The target is a transposase Tn5 dimerisation domain-containing protein from Pseudomonadota.

Target sequence: MALSHPMEDCTKVLSNEEWKALYIREHQAATLPEEPPNIKQAIIWLGKLGGFMNRKGDNLPGSMTLWRGYENLKESMVMLHIIASQNCG

Starting nanobody, numbered sequentially along the chain: QVQLVETGGGLVQAGGSLRLSCAASGRLNSNWIMAWFRQAPGTEREFVALIRGDGNTKYADSVKGRFVISRDNDKNMAYLQMNSLKSEDTAIYYCGAVKVIGSNGGYYGVIEKYWGQGTQVTVSS

Folding the sequences together gives this model.
């Protein structure tokens, strides 16, 4: 699905929270861009979380690598929600 | 790269106490959040407690009032004092260290996270 339109912005396949968490993780940066990354960029970054090396000449990450990367991202988001919670009532 | 090593697990009678320790091999300053999670057989990993660099803590409802998390930033250590242990506390306990950063627009992101190997806690009735 994600590779059918690689230059479209990644919000077609990732939630707003997801792409922002991914961006911060990749760049270790406090400032988010005004525009979301495109799908190709997001796939490369997800792959890196799953073990993709992104060397010159490498193809895009495979499905298992992307899946591992996405699970890593989701784990980080669960921790963020716990950290950010103020009071549970 | 940070390595975390948990110690202090073991077998304990219900009603007893254990103190878990988590030693970090790298420098973990006040910008890091230290956390404990646990996983029992046949279940998913469950949040137990966390402590922020400023000393603020959060606990899962299941352990509030019985467990106390603390940290010693000078020694790169986190601790979990577990009191009034119950059989349902039986699990592998994992230490975690998480570095977060706030962003424009109020978002927070994880920029680094590490887990230890885990230490077994078994509570007998």
């Amino acid at each position: 699905m994600a590779l059918s339109h690689p230059m479209e912005d990644c919000t077609k396949v990732l939630s707003n929270e997801e792409w922002k968490a991914l961006y911060i993780r990749e760049h270790q940066a406090a400032t988010l861009p005004e525009e979301p990354p495109n799908i190709k960029q997001a796939i490369i970054w997800l792959g890196k979380l799953g073990g993709f090396m992104n060397r010159k000449g490498d193809n895009l990450p495979g499905s298992m690598t992307l899946w591992r990367g996405y699970e890593n991202l989701k784990e980080s988001m669960v921790m963020l929600h716990i950290i950010a919670s103020q009071n549970c009532g | 790269q940070v390595q975390l090593v948990e110690t202090g697990g073991g077998l304990v009678q219900a009603g007893g106490s254990l103190r878990l320790s988590c030693a970090a091999s790298g420098r973990l300053n006040s910008n890091w959040i230290m956390a404990w999670f646990r996983q029992a057989p046949g279940t998913e990993r469950e949040f137990v407690a966390l402590i922020r660099g400023d000393g603020n803590t959060k606990y899962a409802d299941s352990v509030k009032g019985r467990f106390v998390i603390s940290r010693d930033n000078d020694k790169n250590m986190a601790y979990l004092q577990m009191n009034s242990l119950k059989s349902e506390d039986t699990a592998i306990y994992y230490c975690g260290a998480v570095k977060v950063i706030g962003s424009n627009g109020g978002y927070y992101g994880v920029i680094e996270k590490y887990w230890g190997q885990g230490t077994q806690v078994t509570v007998s009735s």

All structures and outcomes here are computed predictions, and none has been confirmed by experiment.

The first design makes the binder replacements L50F/V110R, and it ranks lower than the start. In the starting nanobody, L50 in CDR2 rests against target I82 and I83, while V110 in CDR3 lies on target S76 and L80. The variant cannot be placed reliably, so its contacts are unknown. A bulkier ring or a long charged side chain may fit this largely nonpolar helix poorly, but the two effects cannot be separated. The starting sequence remains the working design.

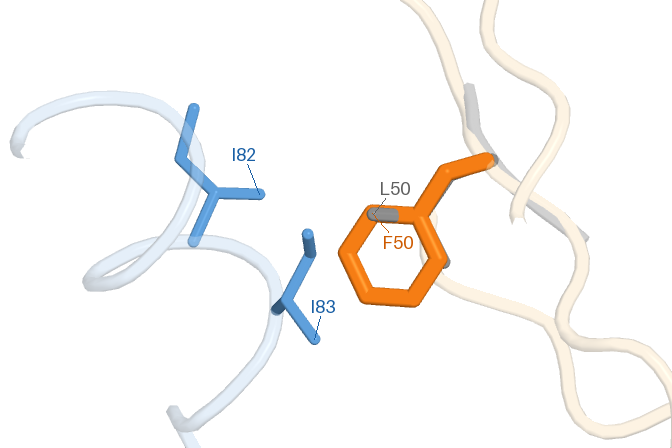
L50F is overlaid on the earlier pose beside target I82 and I83, with the old side chain gray, the new one orange and target residues blue. These views use one predicted model apiece and draw its polar contacts as dashes; the text counts only contacts that most of the models share.

With K58R/S103K, predicted binding is essentially unchanged. Binder K58 in CDR2 hydrogen-bonds to the backbone of target I82 and S85 and to the S85 side chain. Arginine, also a long, positively charged donor, bonds to target S85 and N87 instead. In CDR3, S103 touches target L32, whereas lysine there finds no lasting partner. Neither replacement is kept.

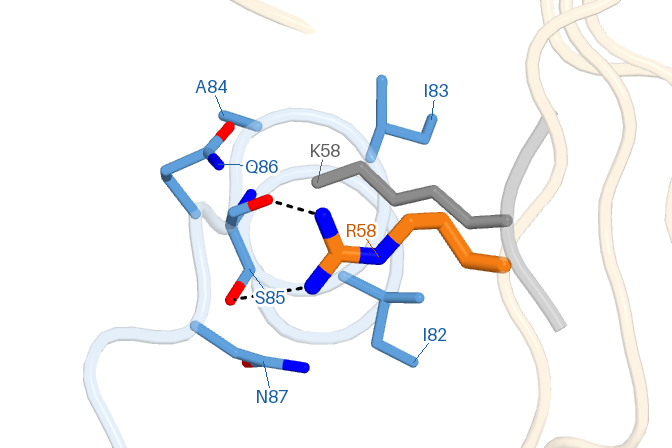
K58R is shown beside the target stretch from I82 to N87.

I111T, in CDR3, also ranks about level with the working design. The isoleucine contacts target I24 and Q28, and the smaller, more polar threonine reaches only Q28. This suggests that the hydrophobic contact with I24 contributes little here. The working design stays as it is.

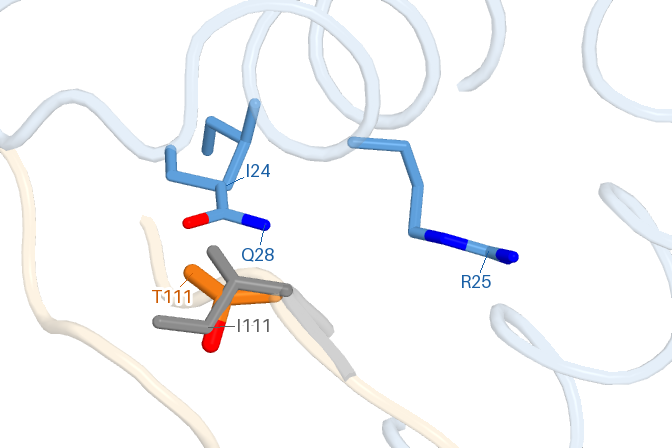
I111T appears with target I24, R25 and Q28.

Y108A is predicted to improve binding. Despite its size, this CDR3 tyrosine only grazes target I24 and L80, while the alanine settles against target A30. Removing a ring that does little at the interface may let the loop sit more comfortably, which shows why a smaller side chain can be worth trying. Y108A enters the working design.

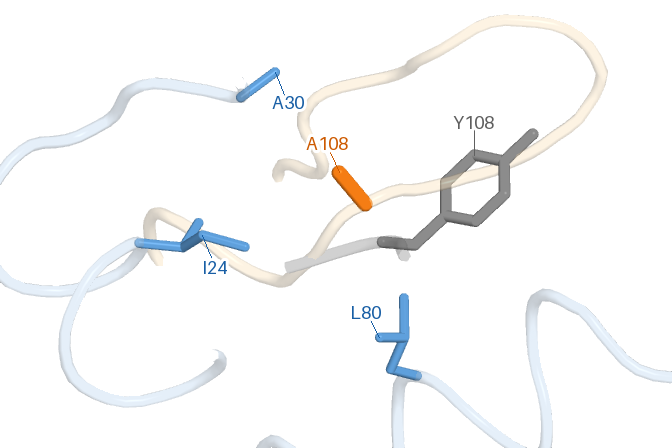
Y108A is shown among target I24, A30 and L80.

The modelled interaction gets weaker with R52Y/G109S. Beforehand, binder R52 in CDR2 donates a hydrogen bond to the backbone of target I83, and G109 in CDR3 lies at the edge of contact with target I24 and L80. No dependable arrangement emerges for the variant. Losing the arginine's reach or the glycine's backbone freedom could be responsible, and the pair is dropped.

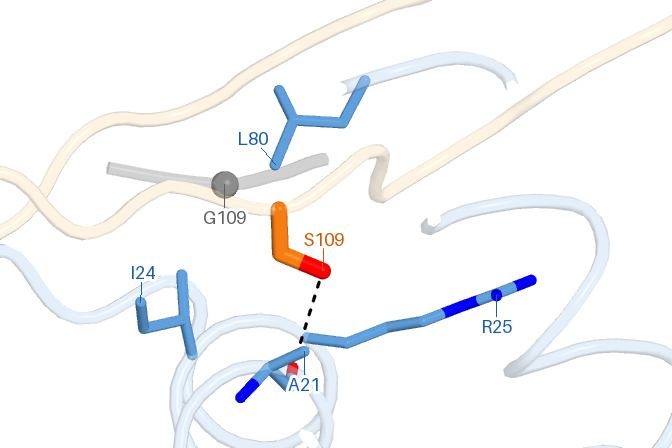
G109S is drawn with target A21, I24, R25 and L80.

R52A/V98P/V100G ranks far lower than the working design. It removes the arginine that bonds to the target I83 backbone, along with two CDR3 valines: V98, which sits on target M79 and I83, and V100, which brushes L80 and I83. The resulting complex is too uncertain to read. Proline restricts a backbone and glycine loosens it, so the loop may also change shape, but no single replacement can be blamed. None is retained.

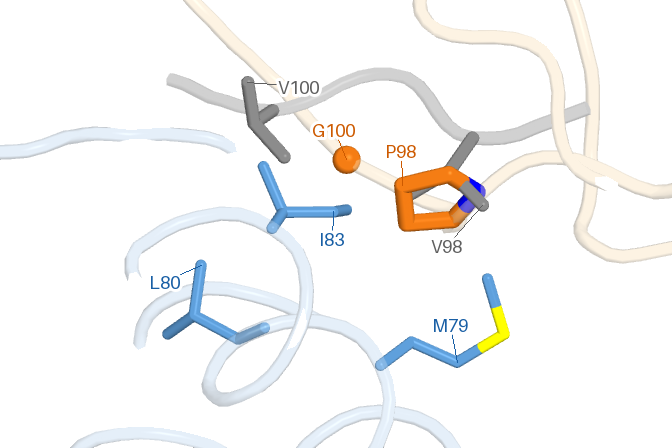
V98P and V100G are overlaid on the earlier pose near target M79, L80 and I83.

On its own, K58F is predicted to impair binding. In the working design, the lysine hydrogen-bonds to the backbone of target I82, I83 and S85, where a helix ends and carbonyl oxygens tend to be exposed. The variant has no trustworthy placement, but a phenylalanine side chain cannot donate such bonds. Since arginine is tolerated in an earlier design, this position probably favors a long polar donor. K58 stays.

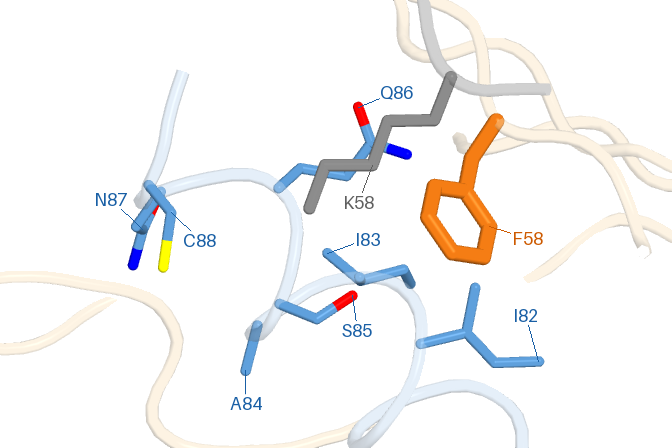
K58F is shown along target residues I82 to C88.

The next design, V98Y/V110I/I111T, makes the modelled interaction stronger. Binder Y98 keeps the contact with target M79, gives up I83, and both leans on and hydrogen-bonds to target E75. Binder I110 retains target S76 and L80 and exchanges R25 for M79, while T111 stays on target Q28. Elsewhere, binder K113 leaves target S76, and framework W115 loses its hydrogen bond to target E75. Because I111T alone is neutral in the starting sequence, positions 98 and 110 are the likelier sources of the gain, though this design isolates neither. All three replacements are carried forward.

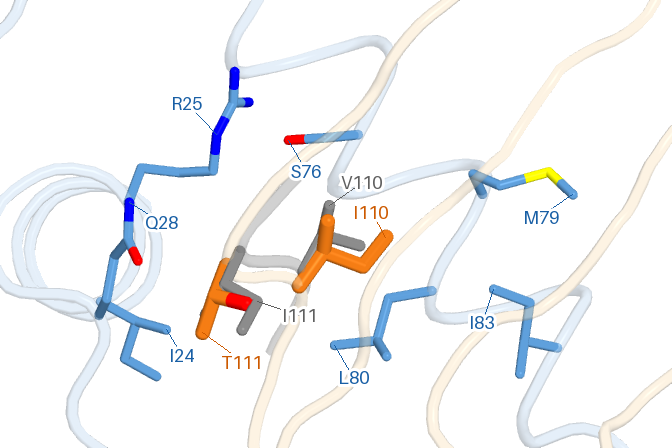
V110I and I111T appear with target residues including Q28, S76, M79 and L80.

Y98L/I110V ranks lower than this new working design. Leucine at 98 still meets target M79 but has no hydroxyl to offer E75, and valine at 110 trades target M79 for R25 again. Binder K113 and W115 recover their earlier contacts, apparently without making up the difference, and binder Y107 comes away from target A84. Either replacement could account for the decline, and both are discarded.

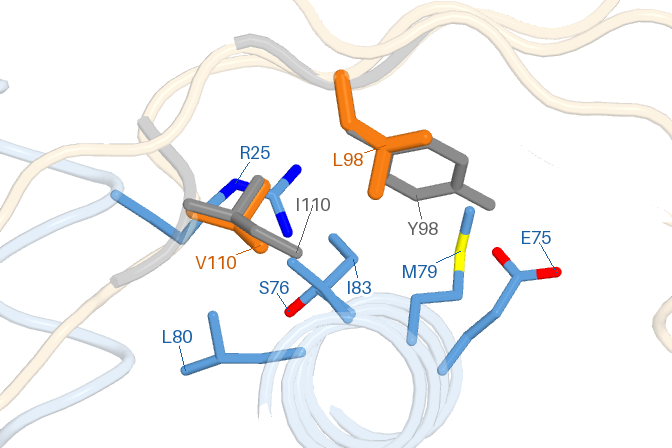
Y98L and I110V are drawn with target R25, E75, S76, M79, L80 and I83.

I110L weakens the modelled interaction. Leucine preserves the contacts with target S76 and M79 but misses L80; in addition, binder Y107 loses target A84 and binder W115 loses target E75. Leucine and isoleucine are equal in size and similarly hydrophobic, so shape is the likely explanation. Branching next to the backbone seems to fit this face of the helix better, and the working design keeps I110.

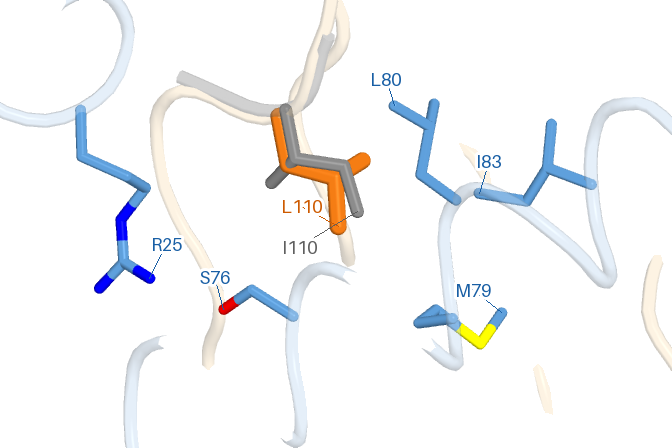
I110L is shown facing target R25, S76, M79, L80 and I83.

In CDR1, I33V is predicted to improve binding. Both side chains touch target I83, so the position's own partner is the same. The difference appears nearby, where binder R52 now lies against I83 as well as bonding to its backbone. Trimming one carbon may give the arginine room to approach. V33 becomes part of the working design.

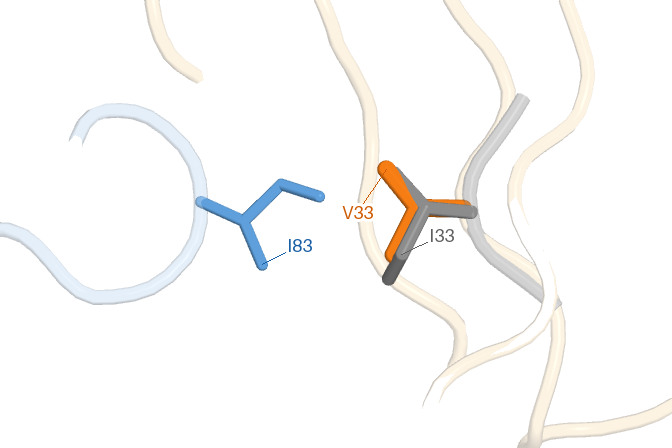
I33V sits next to target I83.

The design carrying K113I ranks lower. This CDR3 lysine has mixed surroundings: it is close to the positive charge of target R25, yet it forms a salt bridge with target E75 and a hydrogen bond to the backbone of target N72. Isoleucine removes the repulsion and contacts target R25 and S76, but it forfeits the polar links, and binder Y98 no longer rests on E75. Those attractions appear to outweigh the cost of a nearby like charge, so K113 is retained.

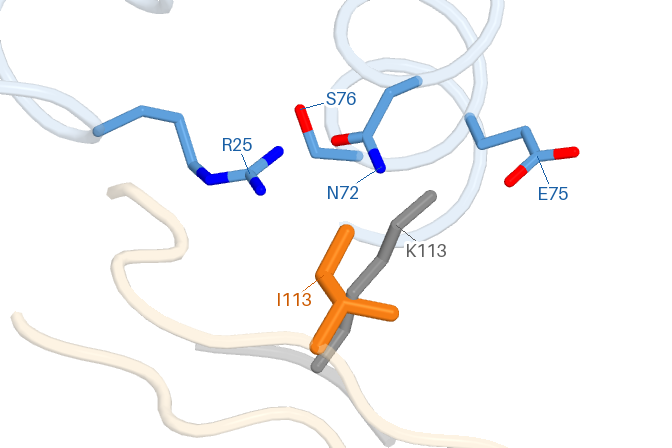
K113I is shown among target R25, N72, E75 and S76.

T111A makes no clear difference to predicted binding. Alanine still touches target Q28, although the hydrogen bond from the binder backbone to that residue disappears. Binder R52 also loses its bond to the target I83 backbone, and I110 slips off target M79. With isoleucine, threonine and alanine all tolerated, position 111 seems undemanding. The working design continues with threonine.

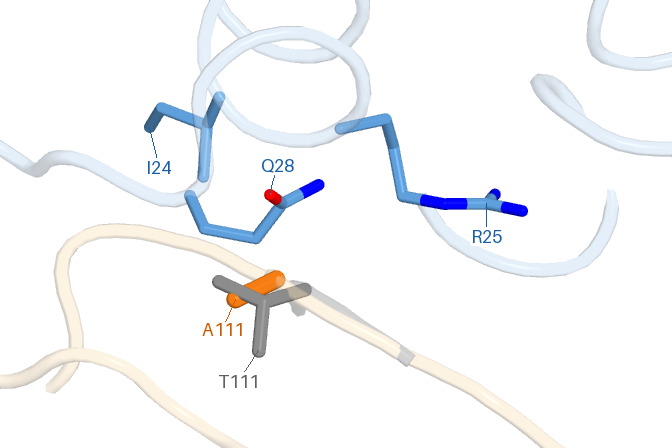
T111A appears beside target I24, R25 and Q28.

K58S/I101T/E112Y is predicted to impair binding. Binder K58 contacts target I82 and N87 and hydrogen-bonds to N87 and the S85 backbone, whereas the short serine only skims I82 and Q86. In CDR3, threonine at 101 keeps target A30 but loses A29, and tyrosine at 112 firms up a marginal contact with target Q28. Binder R52 picks up target N87, and binder N56 and T57 pick up target Q86, while Y107 loses target A84. The result fits a need for reach at position 58 without proving it, and the design is set aside.

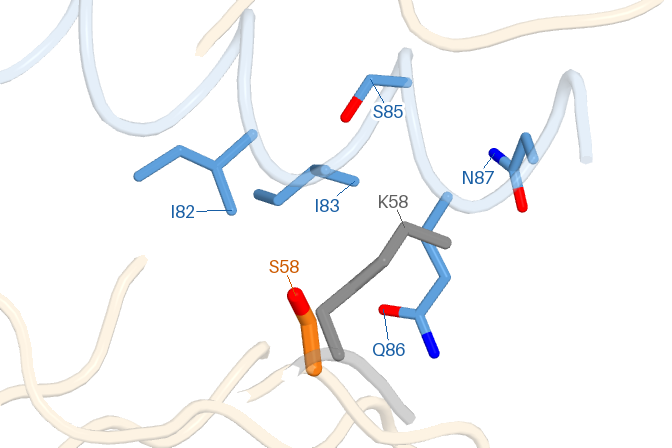
K58S is drawn with target I82, I83, S85, Q86 and N87.

With G102L/G106R in CDR3, the modelled interaction gets stronger. Position 102 only grazes target A30 before and after, and neither residue at 106 has a consistent partner on the target, so the contacts do not explain the gain. One possibility is that replacing glycines narrows the range of shapes the loop can adopt. Both replacements join the working design.

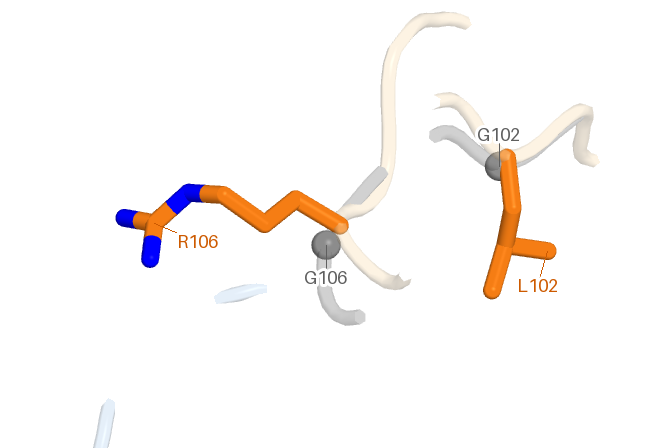
G102L and G106R are shown on the binder, with no target residue near enough to draw.

A108K/G109H ranks about the same as the working design. Binder A108 by now makes only glancing contact with target I24, A30 and L80, and lysine just brushes L80. Histidine at 109 rests on target I24, which glycine scarcely reaches. Among the surrounding shifts, binder T111 gains target I24 and K113 moves clear of target R25, but I101 loses target A29. The gains and losses may simply cancel, and the pair is not adopted.

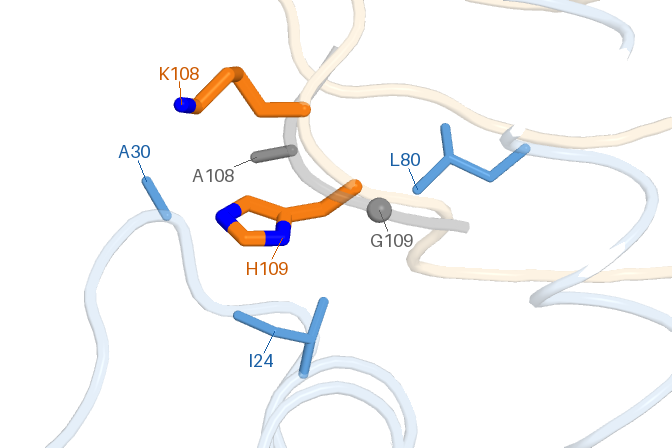
A108K and G109H appear with target I24, A30 and L80.

Predicted binding weakens with L50Y. The tyrosine keeps the leucine's contacts with target I82 and I83, adds M79 and hydrogen-bonds to Q86. Its neighbors are disturbed, however. Binder R52 loses both its packing and its backbone bond at target I83, and binder K58 exchanges its bond to the target S85 backbone for one to the side chain, plus a contact with Q86. The ring may displace interactions worth more than those it adds, so L50 stays.

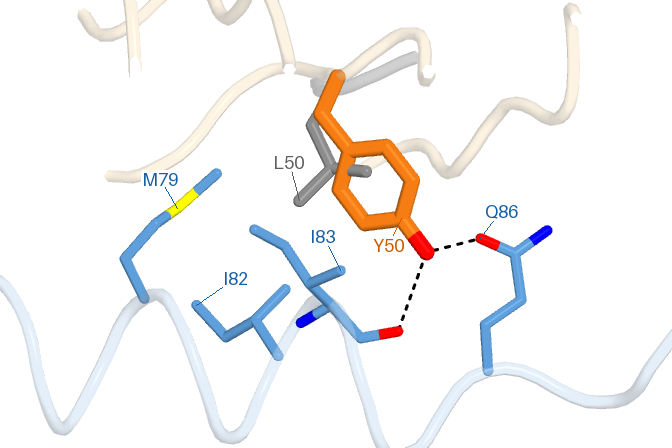
L50Y is shown against target M79, I82, I83 and Q86.

Y98V/L102P makes the modelled interaction much weaker. Valine at 98 holds on to target M79 but not E75, and proline at 102 loses even the faint contact with target A30. Binder W115 regains its bond to E75 and K113 returns to target S76, but framework F47 leaves target M79, and binder R52 and K113 lose their bonds to the target backbone. Both the missing tyrosine and a proline-constrained loop could contribute. The working design is unchanged.

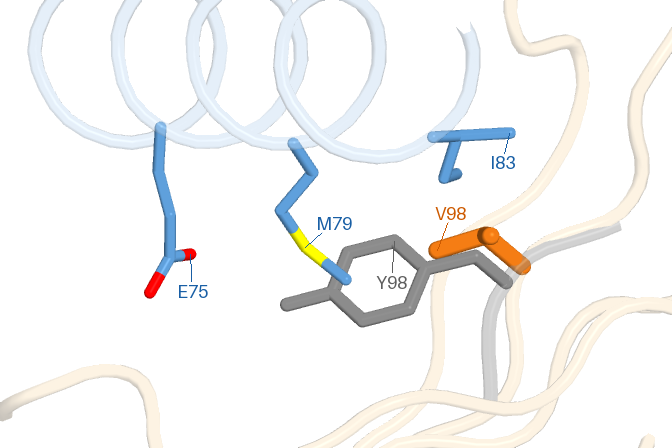
Y98V is drawn beside target E75, M79 and I83.

Y98F/I101T/I110V ranks far lower and is not kept. Phenylalanine, which lacks only the tyrosine's hydroxyl, contacts target M79 but no longer E75. Binder T101 stays on target A30 and swaps packing on A29 for a bond to its backbone, while V110 loses target M79. Binder L50 gains M79 and W115 bonds to E75, but the same F47, R52 and K113 contacts vanish as in the previous design. This pattern suggests that the Y98 hydroxyl helps position the wider interface, although the accompanying replacements prevent a firm conclusion.

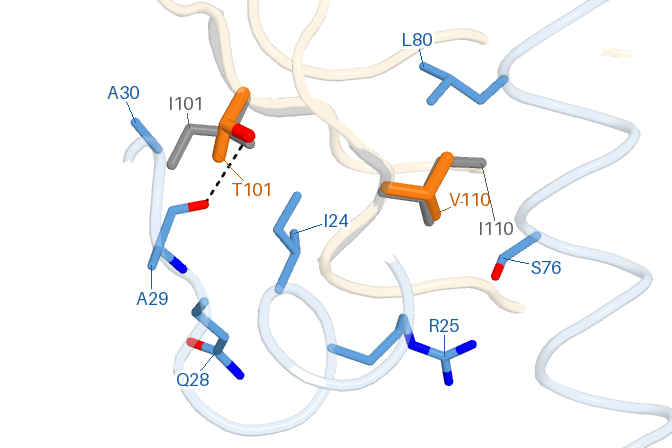
I101T and I110V appear with target residues including A29, A30, S76 and L80.

The best design overall carries I33V/V98Y/G102L/G106R/Y108A/V110I/I111T. It ranks far higher than the start, and its interface is predicted with moderate confidence.

Final sequence: QVQLVETGGGLVQAGGSLRLSCAASGRLNSNWVMAWFRQAPGTEREFVALIRGDGNTKYADSVKGRFVISRDNDKNMAYLQMNSLKSEDTAIYYCGAYKVILSNGRYAGITEKYWGQGTQVTVSS

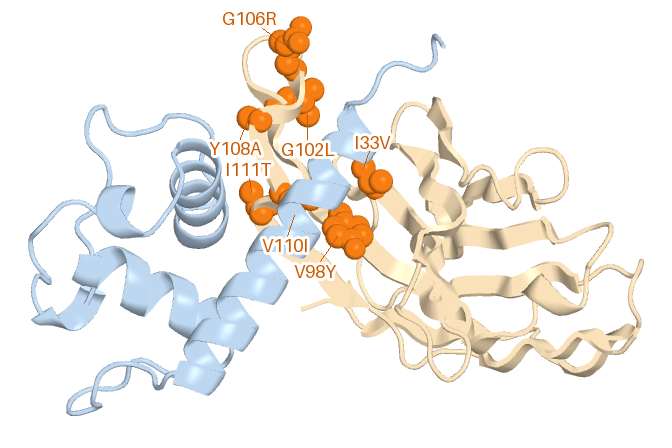
The whole final complex shows the target in pale blue and the binder in pale orange, with side chains that differ from the start as orange spheres.

The predictions favor a binder that covers target M79, L80, I82 and I83 with closely fitting hydrophobic side chains. Binder F37 and F47 supply framework rings, while V33, L50 and I110 supply aliphatic surfaces. Fit appears to count for more than bulk: valine ranks above isoleucine at 33, leucine above tyrosine at 50, and isoleucine above leucine at 110.

At both ends of this patch, the predictions favor polar anchors. Target E75 is met by a lysine at binder position 113 and a tyrosine at 98, though the evidence for tyrosine comes only from combined replacements. Where the target helix ends, from I83 to N87, long positive donors at binder positions 52 and 58 reach the backbone. Elsewhere in CDR3, alanine is preferred to tyrosine at 108, position 111 is permissive, and L102 with R106 helps as a pair for reasons the contacts leave open.

The changes to avoid, on these predictions, are aromatic rings at binder positions 50 and 58 and a hydrophobic residue in place of the salt-bridging K113. Designs that remove R52 or Y98, or put proline at 98 or 102, also rank lower, always in combination with other replacements. Added contacts seem worthwhile mainly when they leave the hydrophobic fit and its polar anchors in place.